# Mutating a nanobody against an acyl dehydratase

The target is an acyl dehydratase, or possibly one domain of it: MSDPLHVHFEDLEIGQVLQLGACAVDEAAIEVFVTHFAPGWDLAYGAPDALVYALWSRLQSDKSAGWAQSKLLAVDGLRYMRNPPAGELLRGRMTVMGKDPVGDEKGIVIAQHDLLDEGGRLVFSCLTRGLFVRR

Its site consists mostly of strands, with a short stretch of loop. The starting nanobody is: QVQLVESGGGMVQPGGSLRLSCAASGFTFSNFLMSWVRRAPGKGPEWVSSIYPDGDSTLYADSVKGRFTISRDNAKNTLYLQMNSLKPEDTALYYCAKGAFFDISQVKDWGQGTQVTVSS

Predicted starting complex, target first:
């Protein structure tokens, strides 16, 4: 298998902003989620907080597929600004906030992650600490 | 080679206005969070404001909120700071920085700064 881009510790720069792509809030996904994990949640309230997290997690996972990231060590500072309704389009954004080398082989990348609506308003944010392989 | 060149500083009376500019080169400006940081006499660096590549997501220190407006022109690789209602405590050397506000000690790329002096 060809792995055309292995993002390593050195390839991410402090201040760099990466687009994580977009997702739509799927009505069927809300229904499935509520059935299994949030009985009693009114579908008119939009996506539950944990589903919003899952939407971000999917965008992040897809973007970082093939990166030289050995482990996501922590997700901190979860902020849920609102519950987006079914059909809403969200866009993901990652910002490199810090980098800490850990010996010669690894480094920790600290990043802010945001989900934004079409008007650029914040829907969700968190801070990640990722363990990356150094070249 | 990253280069950041600030301009637009000067002397102004309290209540006055100035507009700072920062010309950026040596990196893909439109991919980066950009910040203004200032250093007042006898003090360490203080984060002032940051702006995301989209030009609409902005952050401000409480001390400047409502008085300062950060903006950017990605086609011209230029960062701006509009400073209104200036106060003597805004007197500082103002730096353009490539990077995030979370921990300014992580910022590696700075300009040489432009002096702002607010005095009557």
């Amino acid at each position: 298998m060809s792995d055309p881009l292995h993002v390593h510790f050195e390839d991410l720069e402090i201040g760099q902003v990466l687009q994580l792509g977009a997702c739509a809030v799927d009505e069927a996904a809300i229904e499935v989620f509520v059935t299994h994990f949030a009985p009693g949640w009114d579908l008119a309230y939009g996506a539950p907080d944990a589903l919003v997290y899952a939407l971000w997690s999917r965008l992040q996972s897809d973007k970082s597929a093939g990166w030289a990231q050995s482990k996501l060590l922590a997700v901190d500072g979860l902020r849920y600004m609102r519950n987006p309704p079914a059909g809403e389009l969200l866009r993901g954004r990652m910002t490199v906030m810090g980098k800490d080398p850990v010996g010669d082989e690894k480094g920790i990348v600290i990043a802010q992650h945001d989900l934004l609506d079409e008007g650029g308003r914040l829907v969700f944010s968190c801070l990640t600490r990722g363990l990356f392989v150094r070249r | 080679q990253v280069q950041l060149v600030e301009s637009g500083g000067g002397m102004v009376q309290p209540g006055g206005s100035l507009r700072l500019s920062c010309a950026a080169s040596g990196f893909t400006f439109s991919n980066f969070l950009m910040s203004w940081v200032r250093r007042a006499p006898g003090k360490g660096p203080e984060w002032v404001s940051s702006i995301y590549p989209d030009g609409d997501s902005t952050l401000y220190a409480d001390s400047v909120k409502g008085r300062f407006t950060i903006s950017r022109d990605n086609a011209k690789n230029t960062l701006y700071l509009q400073m209104n209602s200036l106060k003597p405590e805004d007197t500082a050397l103002y730096y353009c920085a490539k990077g995030a506000f979370f921990d300014i000690s992580q910022v590696k790329d700075w300009g040489q700064g432009t002096q702002v002096t607010v005095s009557s």

Numbering runs sequentially along each chain, and residues belong to the nanobody unless marked as the target's. Every complex here is a computed model, and every outcome a prediction rather than a measurement.

In CDR1, N31 and L33 form backbone-to-backbone hydrogen bonds with target V17 and G15, respectively. CDR2 gathers around target R93. In CDR3, K98 forms a salt bridge with target E13, while F101 and F102 meet target M97. Each design is made from, and compared with, the parent sequence, meaning the best so far.

## CDR3 and the strand around target M97

Design 1. F101 rests on target M97, while Q106 contacts target I14 and G98 and hydrogen-bonds to target D100 and the target K99 backbone. What follows from F101→L with Q106→Y?

Result: The design ranks higher and becomes the parent sequence. L101 still meets target M97, and Y106 lies against target G98, D100 and I110, keeping the D100 hydrogen bond. The ring may add useful packing, though neither mutation is tested alone.

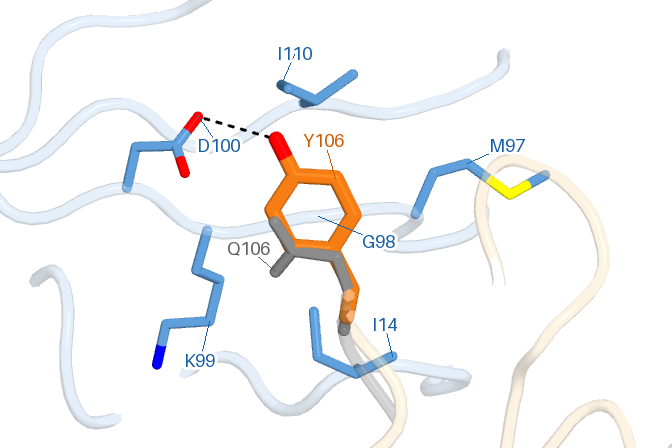
Q106→Y, with the old side chain gray, the new one orange, and target residues including G98, D100 and I110 blue. These views use one predicted model apiece and draw its polar contacts as dashes; the text follows the consensus of the predictions, so the two can differ.

## CDR1 and target residues 13–17

Design 2. Besides its backbone bond, L33 touches target T95, and P53 touches target V17. How does L33→F with P53→N fare?

Result: It ranks lower. Those contacts persist, and F33 adds packing against target G15, so the contacts do not explain the loss.

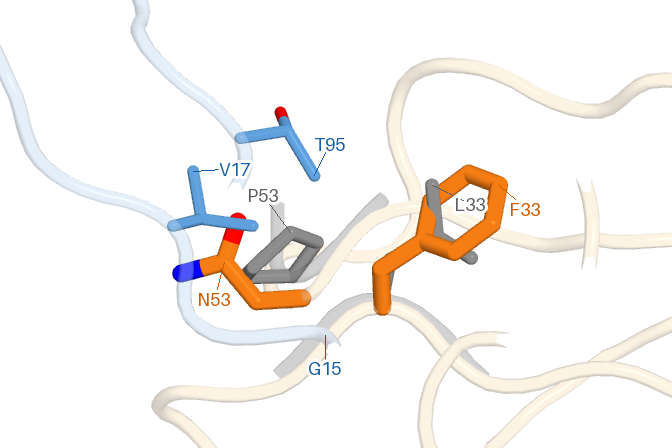
L33→F and P53→N beside target G15, V17 and T95.

Design 3. F32 lies across target E13, I14, G15 and Q16. What does F32→L do?

Result: The predicted loss is large. Leucine misses target I14. Farther away, F102 leaves target M97, and Y106 exchanges its hold on target D100 for contact with M97. The flat ring may help seat the whole interface.

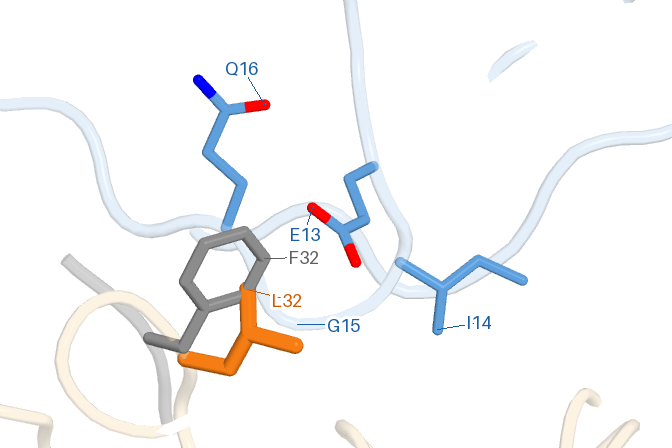
F32→L beside target E13, I14, G15 and Q16.

Design 4. G99 grazes target I14 and G15, part of the patch under F32. What about F32→Y with G99→T?

Result: The pair ranks far lower, and the nanobody cannot be placed reliably. Either enlargement might crowd this patch.

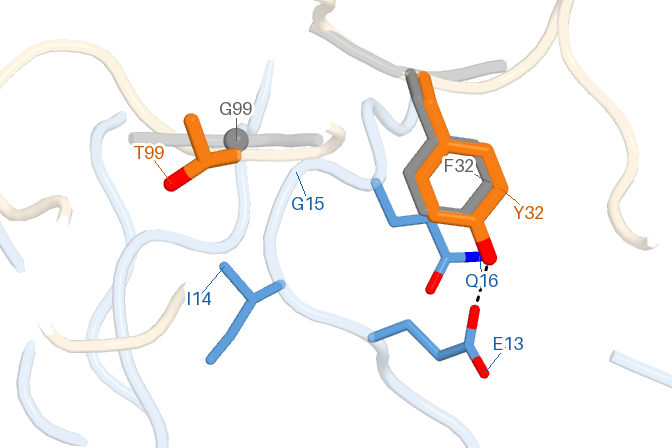
F32→Y and G99→T with target E13 through Q16.

## CDR3 near target D100 and I110

Design 5. F102 contacts target M97, I110 and L127, while Y106 contacts target G98, D100 and I110. What happens with F102→Y and Y106→N?

Result: Together they are predicted to be very harmful. Y102 only brushes target Q112, and N106 touches target I14 and bonds to the target M97 backbone. F32 loses target I14, and L33 loses target T95. Reduced packing is a likely cause, but the blame cannot be divided.

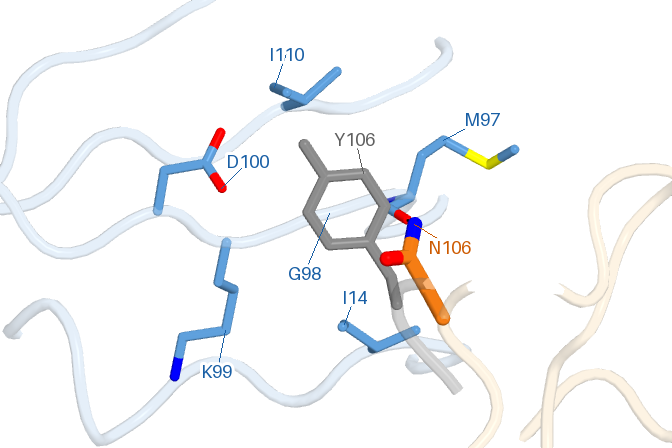
Y106→N among target I14, M97, D100 and I110.

Design 6. Y106 combines ring packing with a hydrogen bond to target D100. How does Y106→W compare?

Result: It ranks far lower. Tryptophan covers target M97, G98, D100 and I110 but lacks the hydrogen bond. The nanobody shifts, separating L33 from target T95 and F102 from target M97, which suggests that the larger ring fits poorly.

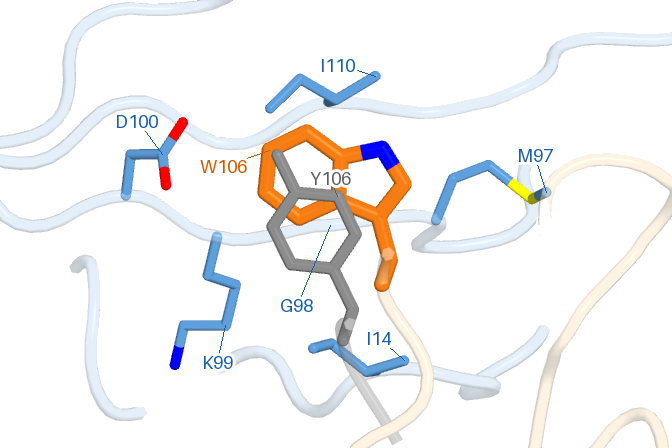
Y106→W among target M97, G98, D100 and I110.

Design 7. G99 skims target I14 and G15, and Y106 bonds to target D100. What comes of G99→H with Y106→N?

Result: A large predicted loss follows, with no dependable model of the complex. Histidine may lack room, although N106 also appears in the unfavorable design 5.

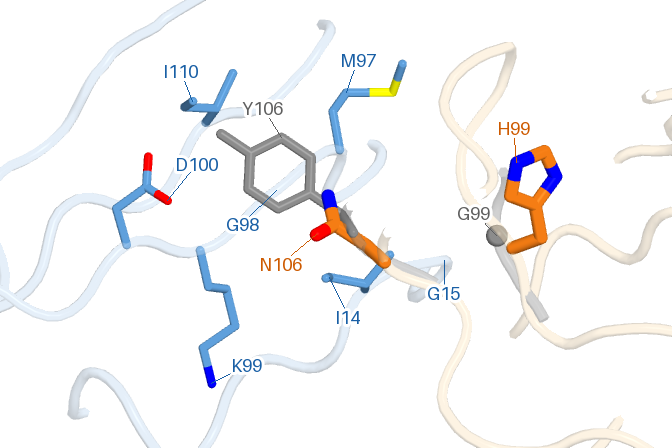
G99→H and Y106→N with target I14, G15, D100 and I110.

## Around target V17, R93 and T95

Design 8. Y52 leans on target V17 and R93, and L101 on target M97. What is the effect of Y52→L with L101→F?

Result: The design ranks far lower, and its placement is uncertain. Since the starting complex accommodates F101, losing Y52 seems the likelier cause.

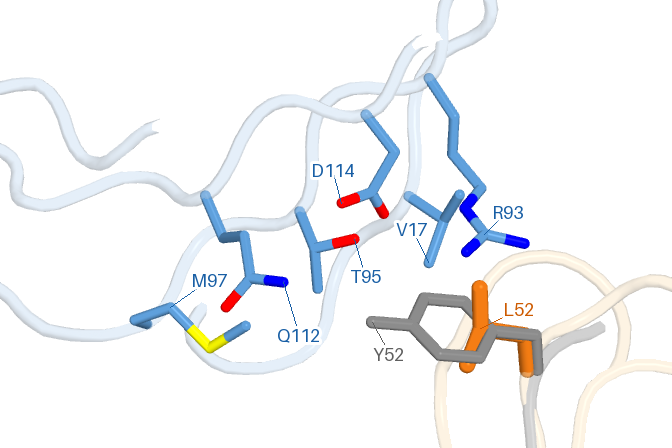
Y52→L, laid onto the parent's pose, near target V17, R93 and T95.

Design 9. L33 pairs with the target G15 backbone and touches target T95. What does L33→H bring?

Result: It is predicted to be very harmful, and no trustworthy binding arrangement emerges. A polar ring may suit this spot less well than leucine's nonpolar, branched side chain.

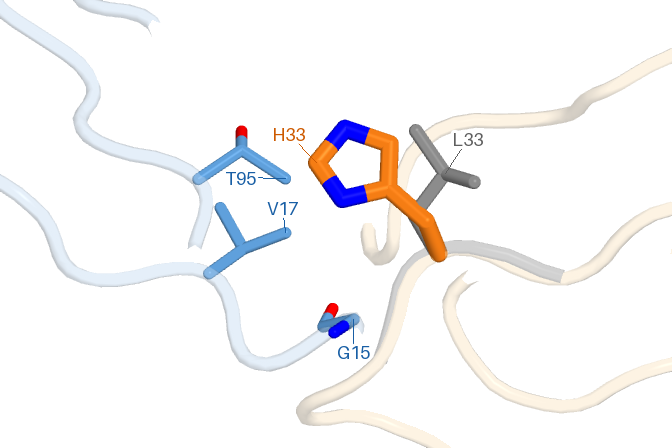
L33→H, laid onto the parent's pose, near target G15, V17 and T95.

## The aromatic contacts of the three loops

Design 10. Y106 sits against target G98 and I110 and hydrogen-bonds to the acidic target D100. How does Y106→R fare?

Result: It ranks lower. Arginine keeps target G98 and forms a salt bridge with D100, but loses target I110, while F102 loses target M97. The charge pair apparently does not repay the lost packing.

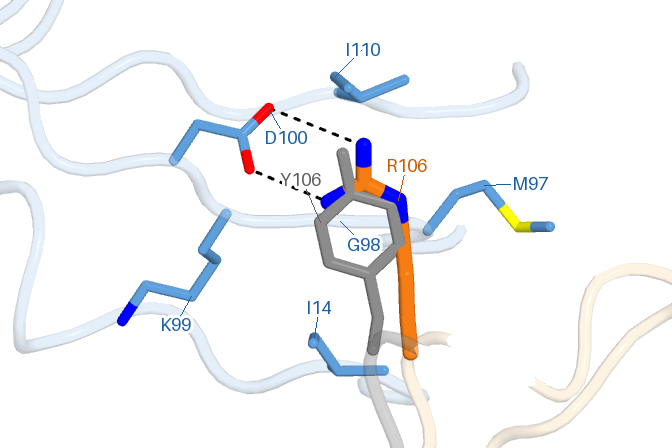
Y106→R beside target G98, D100 and I110.

Design 11. With G99 just reaching target I14 and G15, and Y106 against target D100, what do G99→L and Y106→D do?

Result: They give a large predicted loss, leaving the binding geometry unresolved. Leucine could crowd the interface, and aspartate could repel target D100.

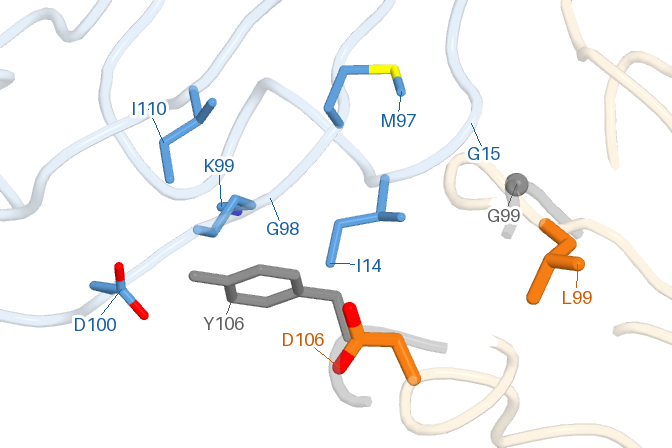
G99→L and Y106→D with target I14, G15, D100 and I110.

Design 12. F32 spans target E13 through Q16. What does F32→Y do alone?

Result: It ranks far lower. Tyrosine gains a hydrogen bond to target E13 but, like leucine, loses target I14. The patch seems to favor an unsubstituted ring. This mutation could also account for design 4, so the effect of G99→T remains unknown.

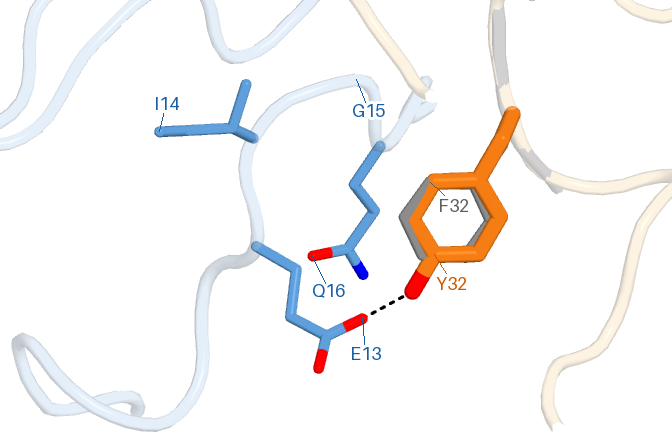
F32→Y beside target E13, I14, G15 and Q16.

Design 13. The Y52 side chain meets target V17 and R93. What about Y52→V?

Result: The predicted loss is large, and the nanobody has no reliable position. Valine probably cannot replace the broad aromatic face that tyrosine offers an arginine, in keeping with design 8.

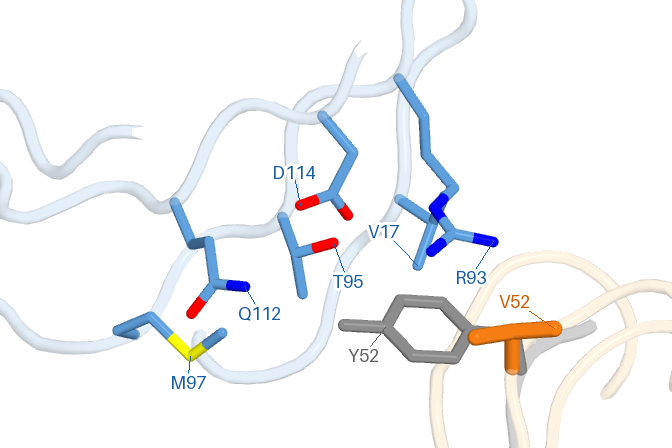
Y52→V, laid onto the parent's pose, near target V17, R93 and T95.

Design 14. S57 hydrogen-bonds to target R93, and Y106 to target D100. How do S57→Q and Y106→G fare?

Result: The pair ranks far lower. Q57 keeps its bond, but G106 merely grazes target I14, which F32 no longer contacts. Removing the tyrosine is the likelier cause.

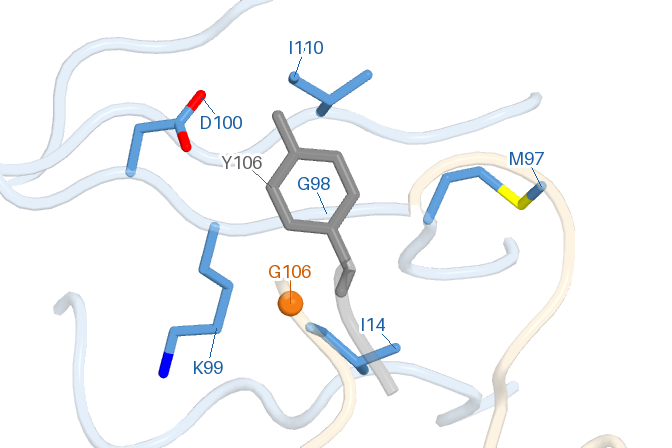
Y106→G with target I14, G98, D100 and I110.

Design 15. Y106 carries a hydroxyl and contacts target G98, D100 and I110. What happens with Y106→S?

Result: This is predicted to be very harmful. Serine only skims target I14 and M97. It has a hydroxyl too, but appears too short to deliver it to target D100.

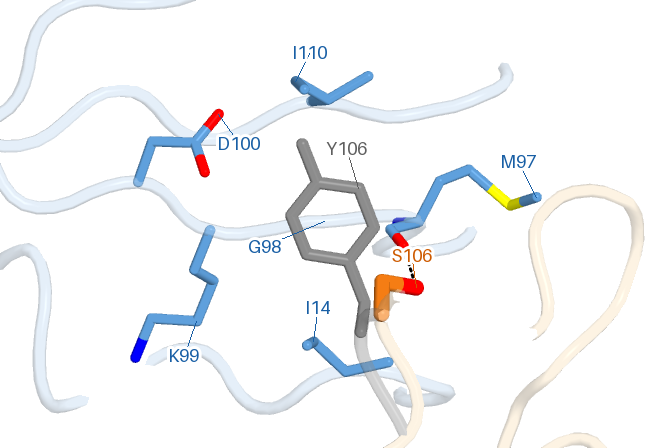
Y106→S with target I14, M97 and D100.

Design 16. F102 lies against target M97, I110 and L127. What does F102→G do?

Result: It ranks higher and becomes the parent sequence. G102 makes no lasting target contact, and F32 loses target I14, so the contacts do not explain the gain. Glycine might relieve strain in CDR3. The outcome also suggests that losing target I14 cannot fully explain designs 3 and 12.

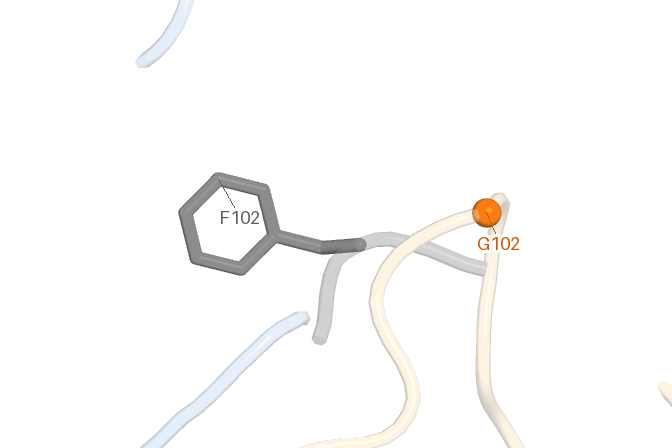
F102→G, with the old binder laid onto the new pose and no target residue close enough to draw.

Design 17. F32 now touches target E13, G15 and Q16, and Y52 touches target R93. What follows from F32→N with Y52→D?

Result: The design ranks far lower and cannot be positioned with confidence. Aspartate could in principle pair with target R93, but removing both rings probably costs too much packing.

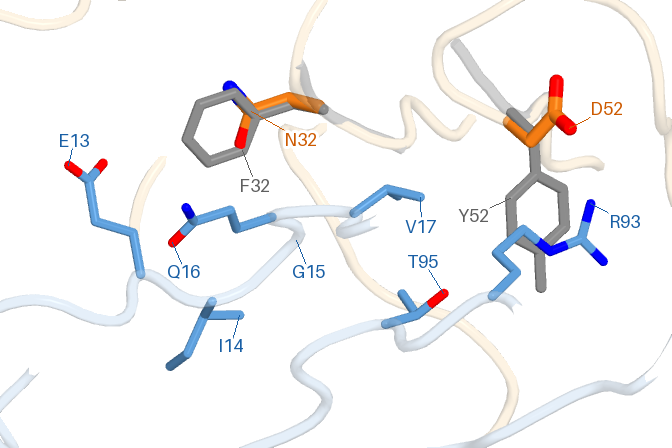
F32→N and Y52→D, laid onto the parent's pose, near target E13 through V17, R93 and T95.

## CDR3 away from the contact surface

Design 18. Neither A100 nor S105 touches the target consistently. What do A100→G and S105→K do?

Result: The pair is predicted to be helpful and is carried forward. Neither new residue makes steady contact, but F32 regains target I14, and both Y52 and L101 reach target T95. The loop may settle differently, though neither mutation can be credited alone.

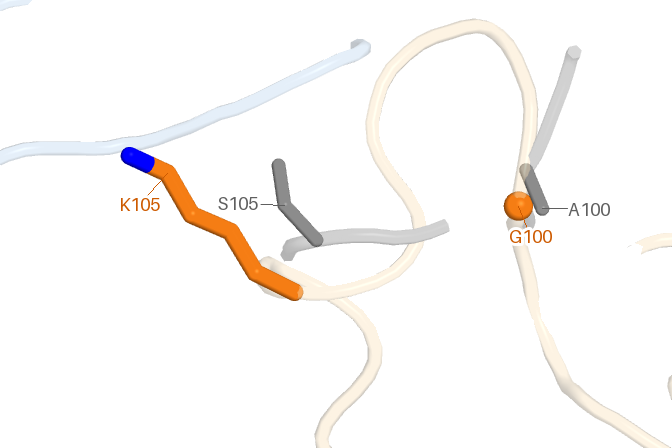
A100→G and S105→K, with no target residue close enough to draw.

## The whole interface

Design 18 is the best overall, carrying A100→G, F101→L, F102→G, S105→K and Q106→Y. It ranks far higher than the start, and its interface is confidently predicted.

Its sequence is: QVQLVESGGGMVQPGGSLRLSCAASGFTFSNFLMSWVRRAPGKGPEWVSSIYPDGDSTLYADSVKGRFTISRDNAKNTLYLQMNSLKPEDTALYYCAKGGLGDIKYVKDWGQGTQVTVSS

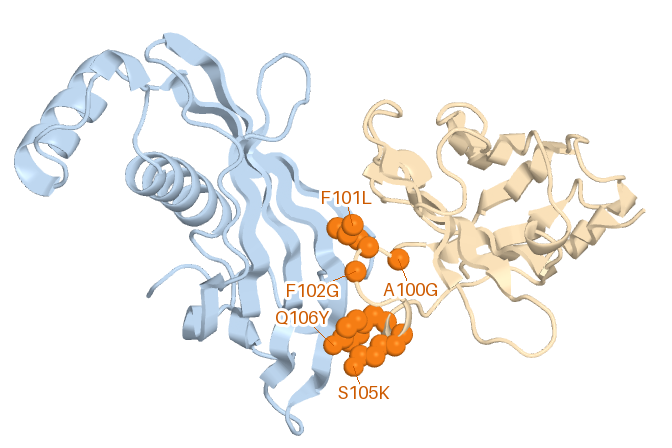
The final complex, with the target pale blue, the binder pale orange, and side chains that differ from the start as orange spheres.

The predictions favor a CDR1 that pairs its backbone with target G15 and V17, with phenylalanine at 32 and leucine at 33. In CDR2 they favor aromatic Y52 against target R93 and T95. The best design also retains P53 against target V17, the S57 hydrogen bond to target R93, and the K98 salt bridge to target E13.

In CDR3, the favored arrangement puts nonpolar L101 on target M97 and tyrosine at 106, where it both reaches target I110 and hydrogen-bonds to target D100. Glycine is preferred to phenylalanine at 102, and G100 with K105 is favored as a pair.

The predictions argue against leucine or tyrosine at 32, histidine at 33, aliphatic replacements at 52, and small, charged or oversized residues at 106. Keeping G99 is prudent, although it is never mutated alone. An added hydrogen bond or salt bridge does not ensure a predicted gain here when packing is lost with it.